Client: The target is the DUF2924 domain-containing protein from Alphaproteobacteria, and the binder is an 80-residue minibinder.
Target sequence: MRADRDRPITGTRLLREWQGVEQVVTVTADGFEWQGRPYKSLSAIARAITGTRWNGWVFFGLRNHRGRT
Starting binder sequence: LSHLSIKELRELIKIHQGIFSKLNNYGNYLVDLFGKSEDKKKRKETRDAIRKTGDIAVPVPSYVHDLKKELRKKLKKINQ

Predicted starting complex, target first:
Amino acid sequence: MRADRDRPITGTRLLREWQGVEQVVTVTADGFEWQGRPYKSLSAIARAITGTRWNGWVFFGLRNHRGRT
Amino acid sequence: LSHLSIKELRELIKIHQGIFSKLNNYGNYLVDLFGKSEDKKKRKETRDAIRKTGDIAVPVPSYVHDLKKELRKKLKKINQ
């Protein structure tokens, strides 16, 4: 993943349903925010959500649009 | 899940963790491929594959979570 080209714009929300609950991550200038807390990577957030280590971009599926309506 | 023994629960957890590890490795490969791709069509196909891989992979740790929950429940009953 190329950060200079492929990183979503600050303010973008990334979504993933986990065990019936929609998880929302906001892209920030310094990283990501989930549940009001800062994180440096999507992988850290995915581990916090699931208890399992995996690629955060895979977990969120590169869904970089603000909520699919 | 309540009909499964402690031994069966442990075996299913191990099996599904192995399956997840392979899906995660494939996902890592796809993300790397996406970052190296310049062709618009190839990037779209790779992004679609990443999304599909995530959709396939997410139920596996979810099932492992449910299996572990049941295992903990059975282990607590032994200590009563």

Consultant: Every structure and every verdict on binding here is computed from a modelled interface, not measured at the bench.

Client: The first candidate is N to Q at position 24, in the binder's helix 1. N24 packs against the target's W54, and its side chain hydrogen-bonds to the backbone of the target's N55. Is this substitution predicted to weaken or strengthen binding?

Consultant: It is predicted to strengthen it, so this candidate becomes the incumbent, the best design so far. Q24 still packs on W54, but its hydrogen bond now goes to the backbone of R53. Binder V31 picks up W57, while F20 loses T52, I50 loses the target's V58 and R51 loses a hydrogen bond to the backbone of G61. Glutamine is asparagine with a longer arm, so extra reach with the same polarity is a plausible reason.

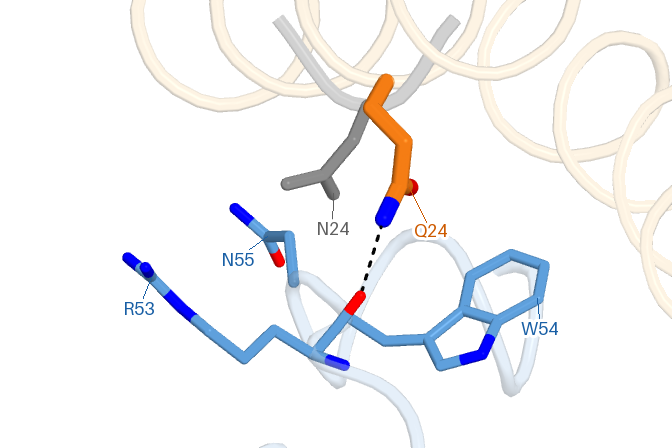
Close-up of N to Q at position 24, with the old side chain in gray, the new one in orange and target residues R53, W54 and N55 in blue. Each close-up shows one of several predicted models, with close polar atoms joined by dashes; the discussion ignores those that don't recur across predictions.

Client: Next, three substitutions together: F to W at position 20, G to M at 27 and D to R at 55. F20 packs on the target's W54, G27 only grazes its V58, and D55, in helix 2, forms salt bridges with its R16 and R63. Real talk, is this bad news for predicted binding?

Consultant: Yes, predicted binding suffers badly, and the incumbent stays. The model can't settle on how this candidate sits against the target, so there are no new contacts to read. R55 would put a positive charge where a negative one faced two arginines, which may contribute, but the three changes can't be separated.

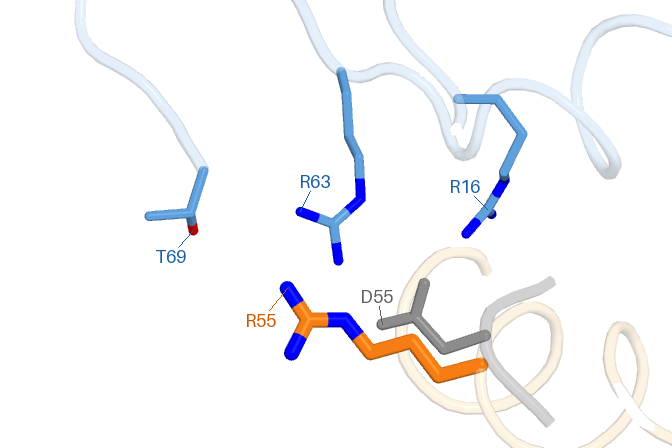
Close-up of D to R at position 55, the variant laid onto the earlier design's pose, with target residues R16, R63 and T69.

Client: Another trio, all in helix 2: R to K at position 51, G to A at 54 and D to N at 55. R51 packs on the target's R63 despite the like charge, G54 lies at the edge of R16 and V58, and D55 holds its salt bridges to R16 and R63. Is this candidate predicted to bind more tightly than the incumbent?

Consultant: No; predicted binding is far weaker, and the incumbent stays. Again the model finds no reliable placement. With three changes at once and no contacts to compare, the cause remains open.

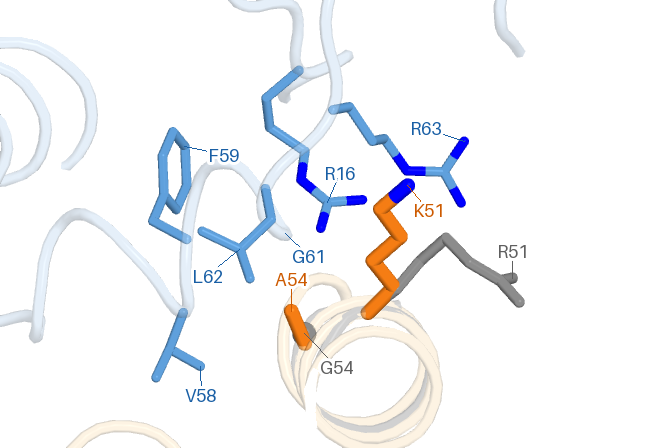
Close-up of R to K at position 51 and G to A at 54, the variant laid onto the earlier design's pose, with target residues R16, V58, F59, G61, L62 and R63.

Client: R to L at position 43, in helix 2. R43 forms a salt bridge with the target's D6, though it also lies near R5, which carries the same charge. Claim: this candidate and the incumbent are predicted to bind about equally. True or false?

Consultant: False; the candidate is predicted to bind far worse, so the incumbent stays. L43 has no lasting contact with the target. Nearby, the backbone hydrogen bond from G35 to R5 disappears, as do E38's salt bridges with R2 and R5. Leucine has no charge to offer D6, which probably matters here.

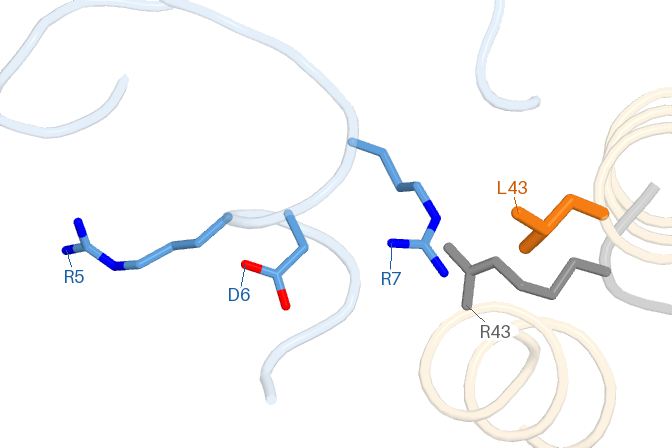
Close-up of R to L at position 43, with target residues R5, D6 and R7.

Client: V to A at position 58, in helix 2. The binder's V58 packs against four target residues: R16, W18, W54 and F59. Had the designers chosen this, would the binder be expected to hold the target more firmly?

Consultant: No, about as firmly as before, by prediction, and the incumbent is kept. A58 is only lightly in touch with R16, W18 and W54, and D55 loses its salt bridge with R16. In exchange, F20 packs on T52, I50 packs on the target's V58, and Q24's hydrogen bond moves from the backbone of R53 to that of N55. Alanine is simply smaller; the gains nearby may make up for what it gives away.

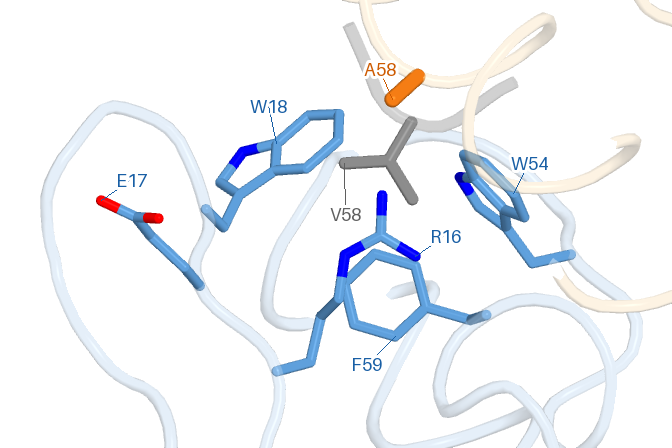
Close-up of V to A at position 58, with target residues R16, E17, W18, W54 and F59.

Client: F to D at position 34, in helix 1, where F34 packs on the target's M1 and D6. Does this candidate outperform the incumbent in predicted binding?

Consultant: No, it underperforms by a wide margin in the prediction, and the incumbent stays. D34 keeps no steady contact with the target. Aspartate swaps a large nonpolar ring for a negative charge near D6, itself negative, so repulsion and lost packing are both likely contributors.

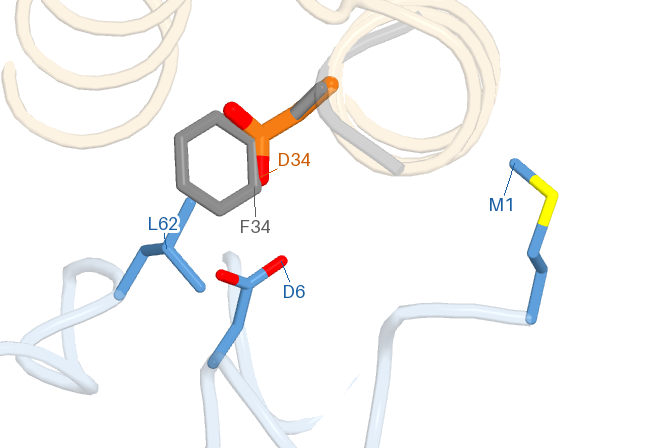
Close-up of F to D at position 34, with target residues M1, D6 and L62.

Client: The same position, this time F to Y at 34. The old residue again packs on M1 and D6. Is this substitution predicted to weaken or strengthen binding?

Consultant: Neither; predicted binding is steady, and the incumbent stays. Y34 still packs on D6 but lets go of M1. Tyrosine keeps the aromatic ring, which may be why it is tolerated where aspartate is not.

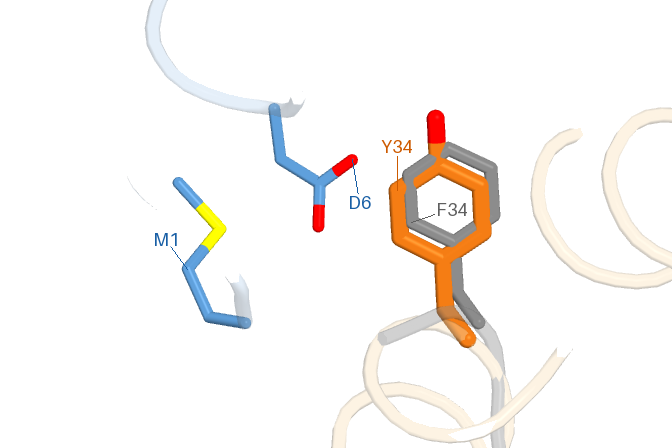
Close-up of F to Y at position 34, with target residues M1 and D6.

Client: P to A at position 61, in helix 2. P61 packs on the target's W18. Real talk, is this bad news for predicted binding?

Consultant: No, good news: predicted binding rises, and this candidate becomes the incumbent. A61 packs on both W18 and W54. Its neighbours gain too: S62 packs on W18 and makes a backbone hydrogen bond to Q19, and H65 packs on W18. The smaller side chain may leave these neighbours more room to approach.

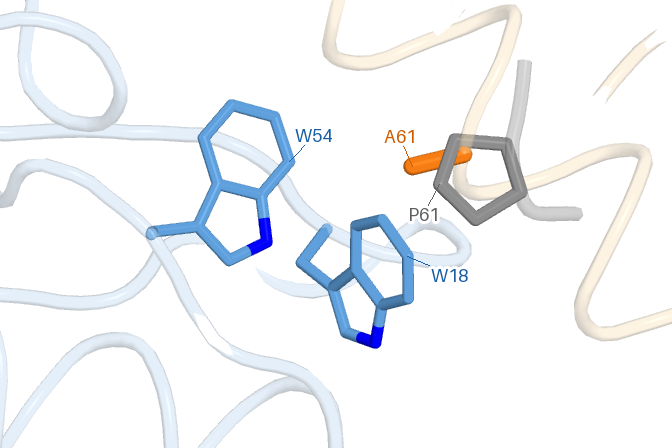
Close-up of P to A at position 61, with target residues W18 and W54.

Client: On that new incumbent, A to Y at position 57, in helix 2. A57 packs on the target's W54. Is this candidate predicted to bind more tightly than the incumbent?

Consultant: No; predicted binding is much weaker, and the incumbent stays. Y57 hardly meets W54, and Q24 loses its own packing there. Tyrosine is far bulkier than alanine, so crowding is the likely trouble.

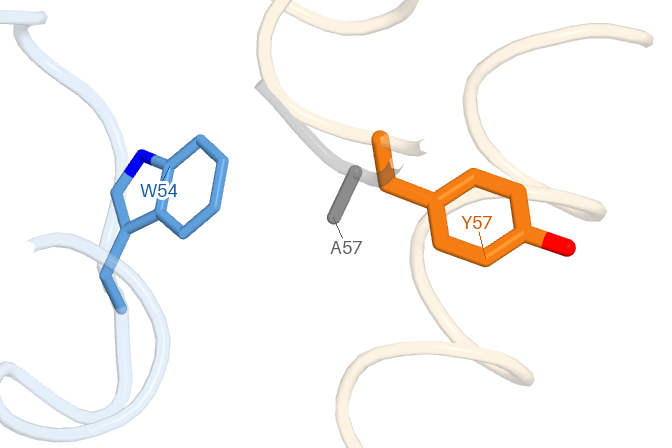
Close-up of A to Y at position 57, with target residue W54.

Client: R to E at position 51, in helix 2. R51 packs on the target's R63, an arginine beside an arginine. Claim: this candidate and the incumbent are predicted to bind about equally. True or false?

Consultant: True, about equally in the prediction, so the incumbent stays. E51 also packs on R63. The charge is now opposite rather than alike, yet no salt bridge is modelled, which may be why nothing is gained.

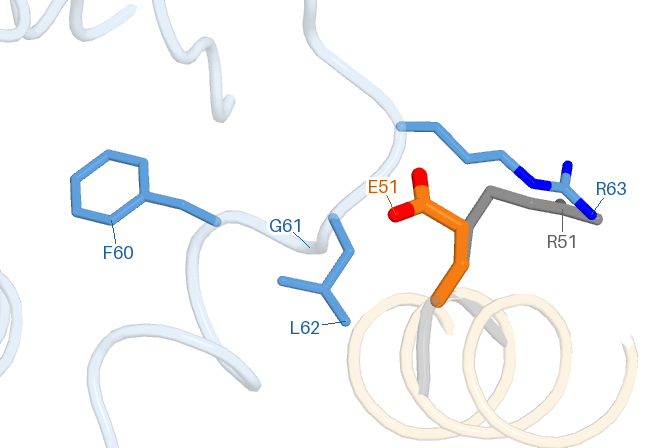
Close-up of R to E at position 51, with target residues F60, G61, L62 and R63.

Client: Back to position 57, now A to S. A57 still packs on W54. Had the designers chosen this, would the binder be expected to hold the target more firmly?

Consultant: No, about as firmly as before, by prediction; the incumbent stays. S57 packs on W54 just as alanine does. Serine is nearly as small, which fits the idea that size is the limit here.

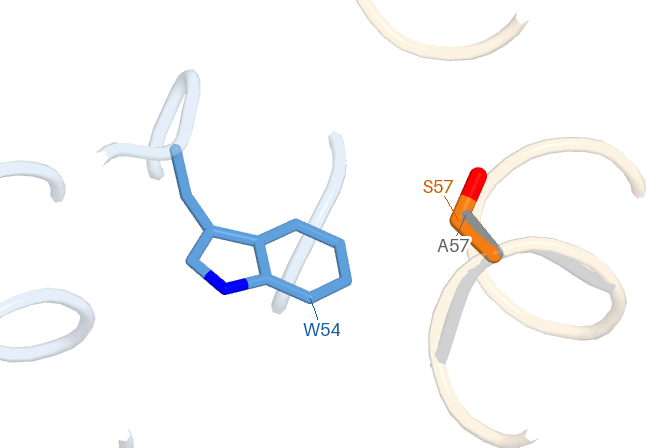
Close-up of A to S at position 57, with target residue W54.

Client: Three in helix 2: D to N at position 55, V to R at 58 and V to I at 64. D55 forms salt bridges with the target's R16 and R63, the binder's V58 packs on R16, W18, W54 and F59, and V64 has no steady contact. Does this candidate outperform the incumbent in predicted binding?

Consultant: Yes, it is predicted to outperform, and it becomes the incumbent. N55 and I64 make no steady contact. R58 packs on R16, W54 and F59 and hydrogen-bonds to the backbone of F59, despite the like charge of R16. Elsewhere, Q24 hydrogen-bonds to the backbone of N55 instead of R53, R47 packs on N64, I50 packs on the target's V58, and R51 lets go of R63. Arginine's long polar side chain may help, but the trio came as a package and no single change can take the credit.

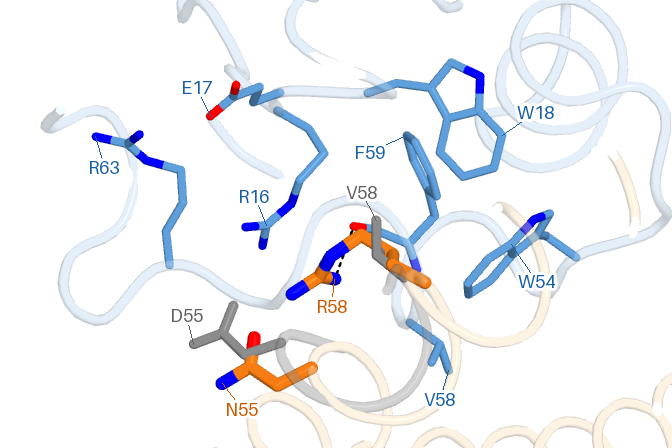
Close-up of V to R at position 58 and D to N at 55, with target residues R16, E17, W18, W54, V58, F59 and R63.

Client: On this incumbent, H to Y at position 65, in helix 2. H65 packs on the target's Q19 and hydrogen-bonds to it. Is the substitution predicted to weaken or strengthen binding?

Consultant: Neither; the prediction is steady, and the incumbent stays. Y65 packs on W18 as well as Q19 but loses the hydrogen bond, and R43 no longer packs on R5. More aromatic contact for less polar contact looks like an even trade.

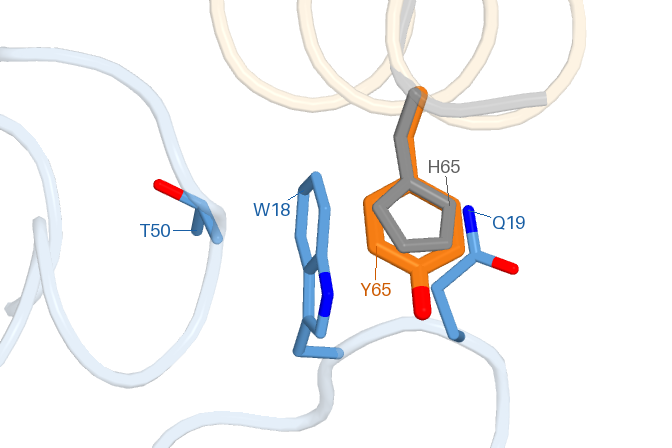
Close-up of H to Y at position 65, with target residues W18, Q19 and T50.

Client: R to K at position 43. R43 packs on the target's R5, despite the like charge, and forms a salt bridge with D6. Real talk, is this bad news for predicted binding?

Consultant: No, it's neutral news in the prediction, and the incumbent stays. K43 gives up the packing on R5 but keeps the salt bridge with D6. Lysine is also positively charged, which probably explains why it passes where leucine fails.

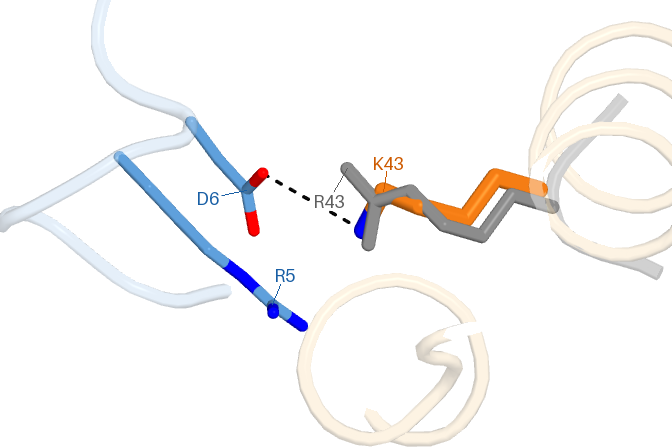
Close-up of R to K at position 43, with target residues R5 and D6.

Client: Another trio: G to N at position 35, R to L at 58 and H to G at 65. G35's backbone hydrogen-bonds to the target's R5. R58 packs on R16, W54 and F59 and bonds to the backbone of F59. H65 packs on and hydrogen-bonds to Q19. Is this candidate predicted to bind more tightly than the incumbent?

Consultant: No; predicted binding is far weaker, and the incumbent stays. N35 only brushes R2 and D6, and G65 touches nothing steadily. L58 packs on R16, W18, W54 and F59 but has no polar group to bond with F59's backbone. S37 loses its backbone hydrogen bond to R5, R43 its packing on R5, and R47 its packing on N64. Lost polar contacts may be to blame, though the three changes can't be told apart.

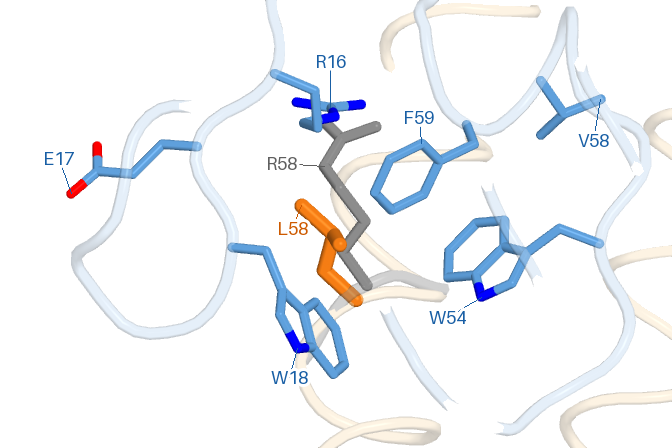
Close-up of R to L at position 58, with target residues R16, E17, W18, W54, V58 and F59.

Client: F to L at position 34, S to D at 37 and I to L at 50, together. F34 packs on the target's D6 and L62, S37 in the loop makes a backbone hydrogen bond to R5, and I50 packs on V58 and L62. Claim: this candidate and the incumbent are predicted to bind about equally. True or false?

Consultant: False; the candidate is predicted to bind far worse, and the incumbent stays. Yet all three new residues keep the contacts of the old ones. R47 even gains a salt bridge with D6, though it loses its packing on N64. Q24 loses its hydrogen bond to N55's backbone, and D66 loses one to Q19. These changes don't clearly account for so large a drop.

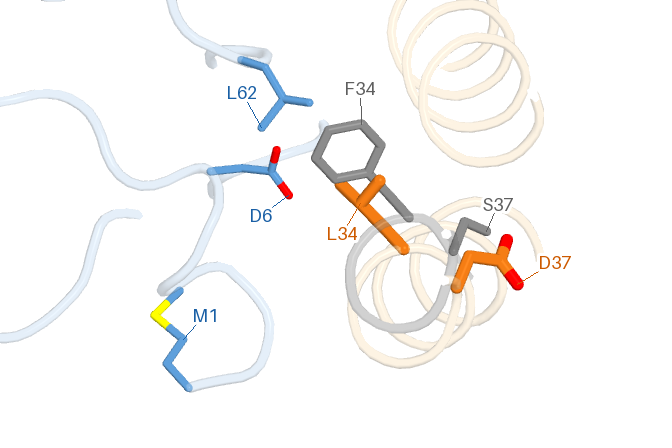
Close-up of F to L at position 34 and S to D at 37, with target residues M1, D6 and L62.

Client: S to I at position 62, in helix 2. S62 packs on the target's W18 and hydrogen-bonds to Q19 through both its side chain and its backbone. Had the designers chosen this, would the binder be expected to hold the target more firmly?

Consultant: No, much less firmly, by prediction, and the incumbent stays. The model offers no dependable placement, so the new contacts are unknown. Isoleucine is bulkier and can't make the side-chain hydrogen bond, which is a likely part of the problem.

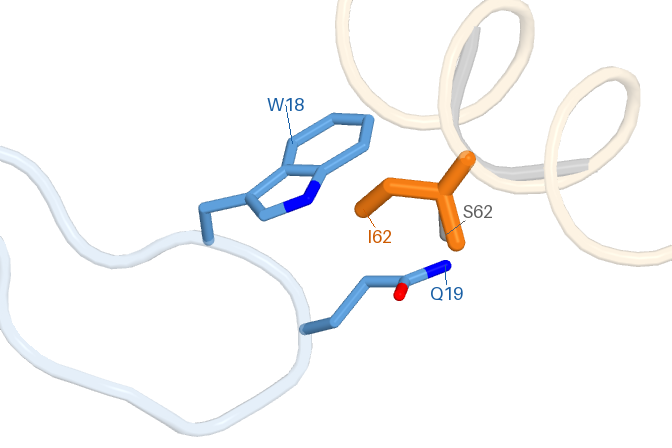
Close-up of S to I at position 62, the variant laid onto the earlier design's pose, with target residues W18 and Q19.

Client: I to R at position 50, in helix 2, where I50 packs on the target's V58 and L62. Does this candidate outperform the incumbent in predicted binding?

Consultant: No, it underperforms heavily in the prediction, and the incumbent stays. Here too the binder's placement is unresolved. A charged side chain is a poor match for two nonpolar residues, which probably counts against it.

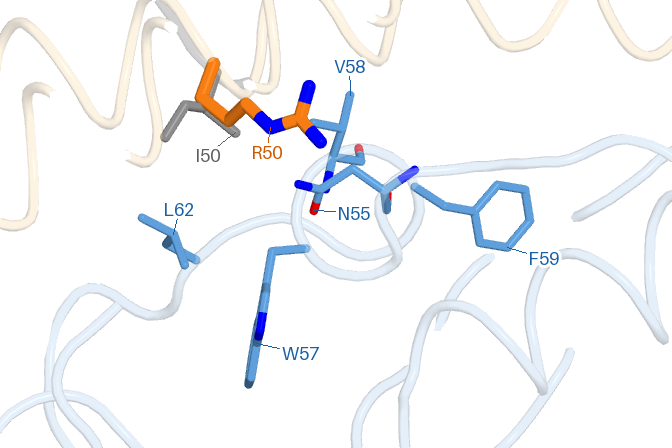
Close-up of I to R at position 50, the variant laid onto the earlier design's pose, with target residues N55, W57, V58, F59 and L62.

Client: That was the last candidate. Which design finishes on top?

Consultant: The one carrying N24Q, D55N, V58R, P61A and V64I, predicted to bind far better than the starting design.
Final binder sequence: LSHLSIKELRELIKIHQGIFSKLQNYGNYLVDLFGKSEDKKKRKETRDAIRKTGNIARPVASYIHDLKKELRKKLKKINQ

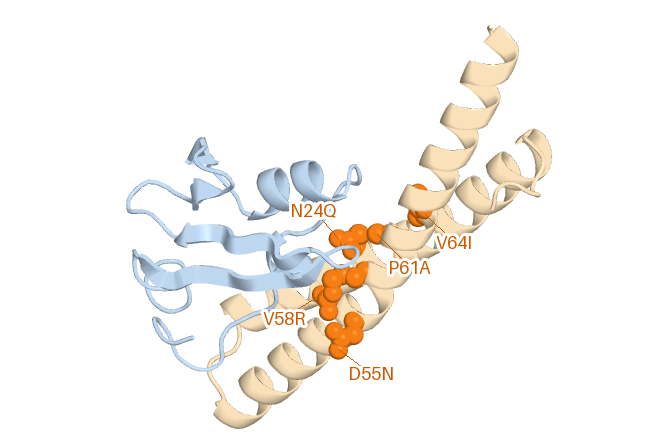
The whole final complex, with the target in pale blue, the binder in pale orange and the side chains that differ from the start as orange spheres.

Client: So what does this target want from a binder?

Consultant: Around the target's W54 and W18, the predictions favor small residues in helix 2: alanine or serine at position 57 but not tyrosine, alanine over proline at 61, and serine rather than isoleucine at 62, where it also bonds to Q19. From helix 1, F20 packs on W54, and glutamine at 24 is preferred to asparagine.

Position 50 wants a nonpolar side chain against V58 and L62, and arginine there is strongly disfavored. Position 34 suits an aromatic ring, phenylalanine or tyrosine; aspartate fails, and leucine appears only in a losing trio. Position 43 needs a positive charge for D6, from arginine or lysine. Close by, E38 pairs with R2 and R5, while the backbones of G35 and S37 bond to R5.

Some lessons are less certain. Arginine at 58 belongs to the best design but arrived with two other changes; alanine matched valine there earlier, and leucine was tried only in a losing trio. Asparagine at 55 appears in one winning and one losing trio, so the salt bridges of D55 seem dispensable in the right company. Positions 51 and 65 look forgiving, since glutamate and tyrosine respectively left the prediction unchanged.

What to avoid, then, is bulk beside W54, charge against the V58 and L62 patch, and losing the positive partner of D6.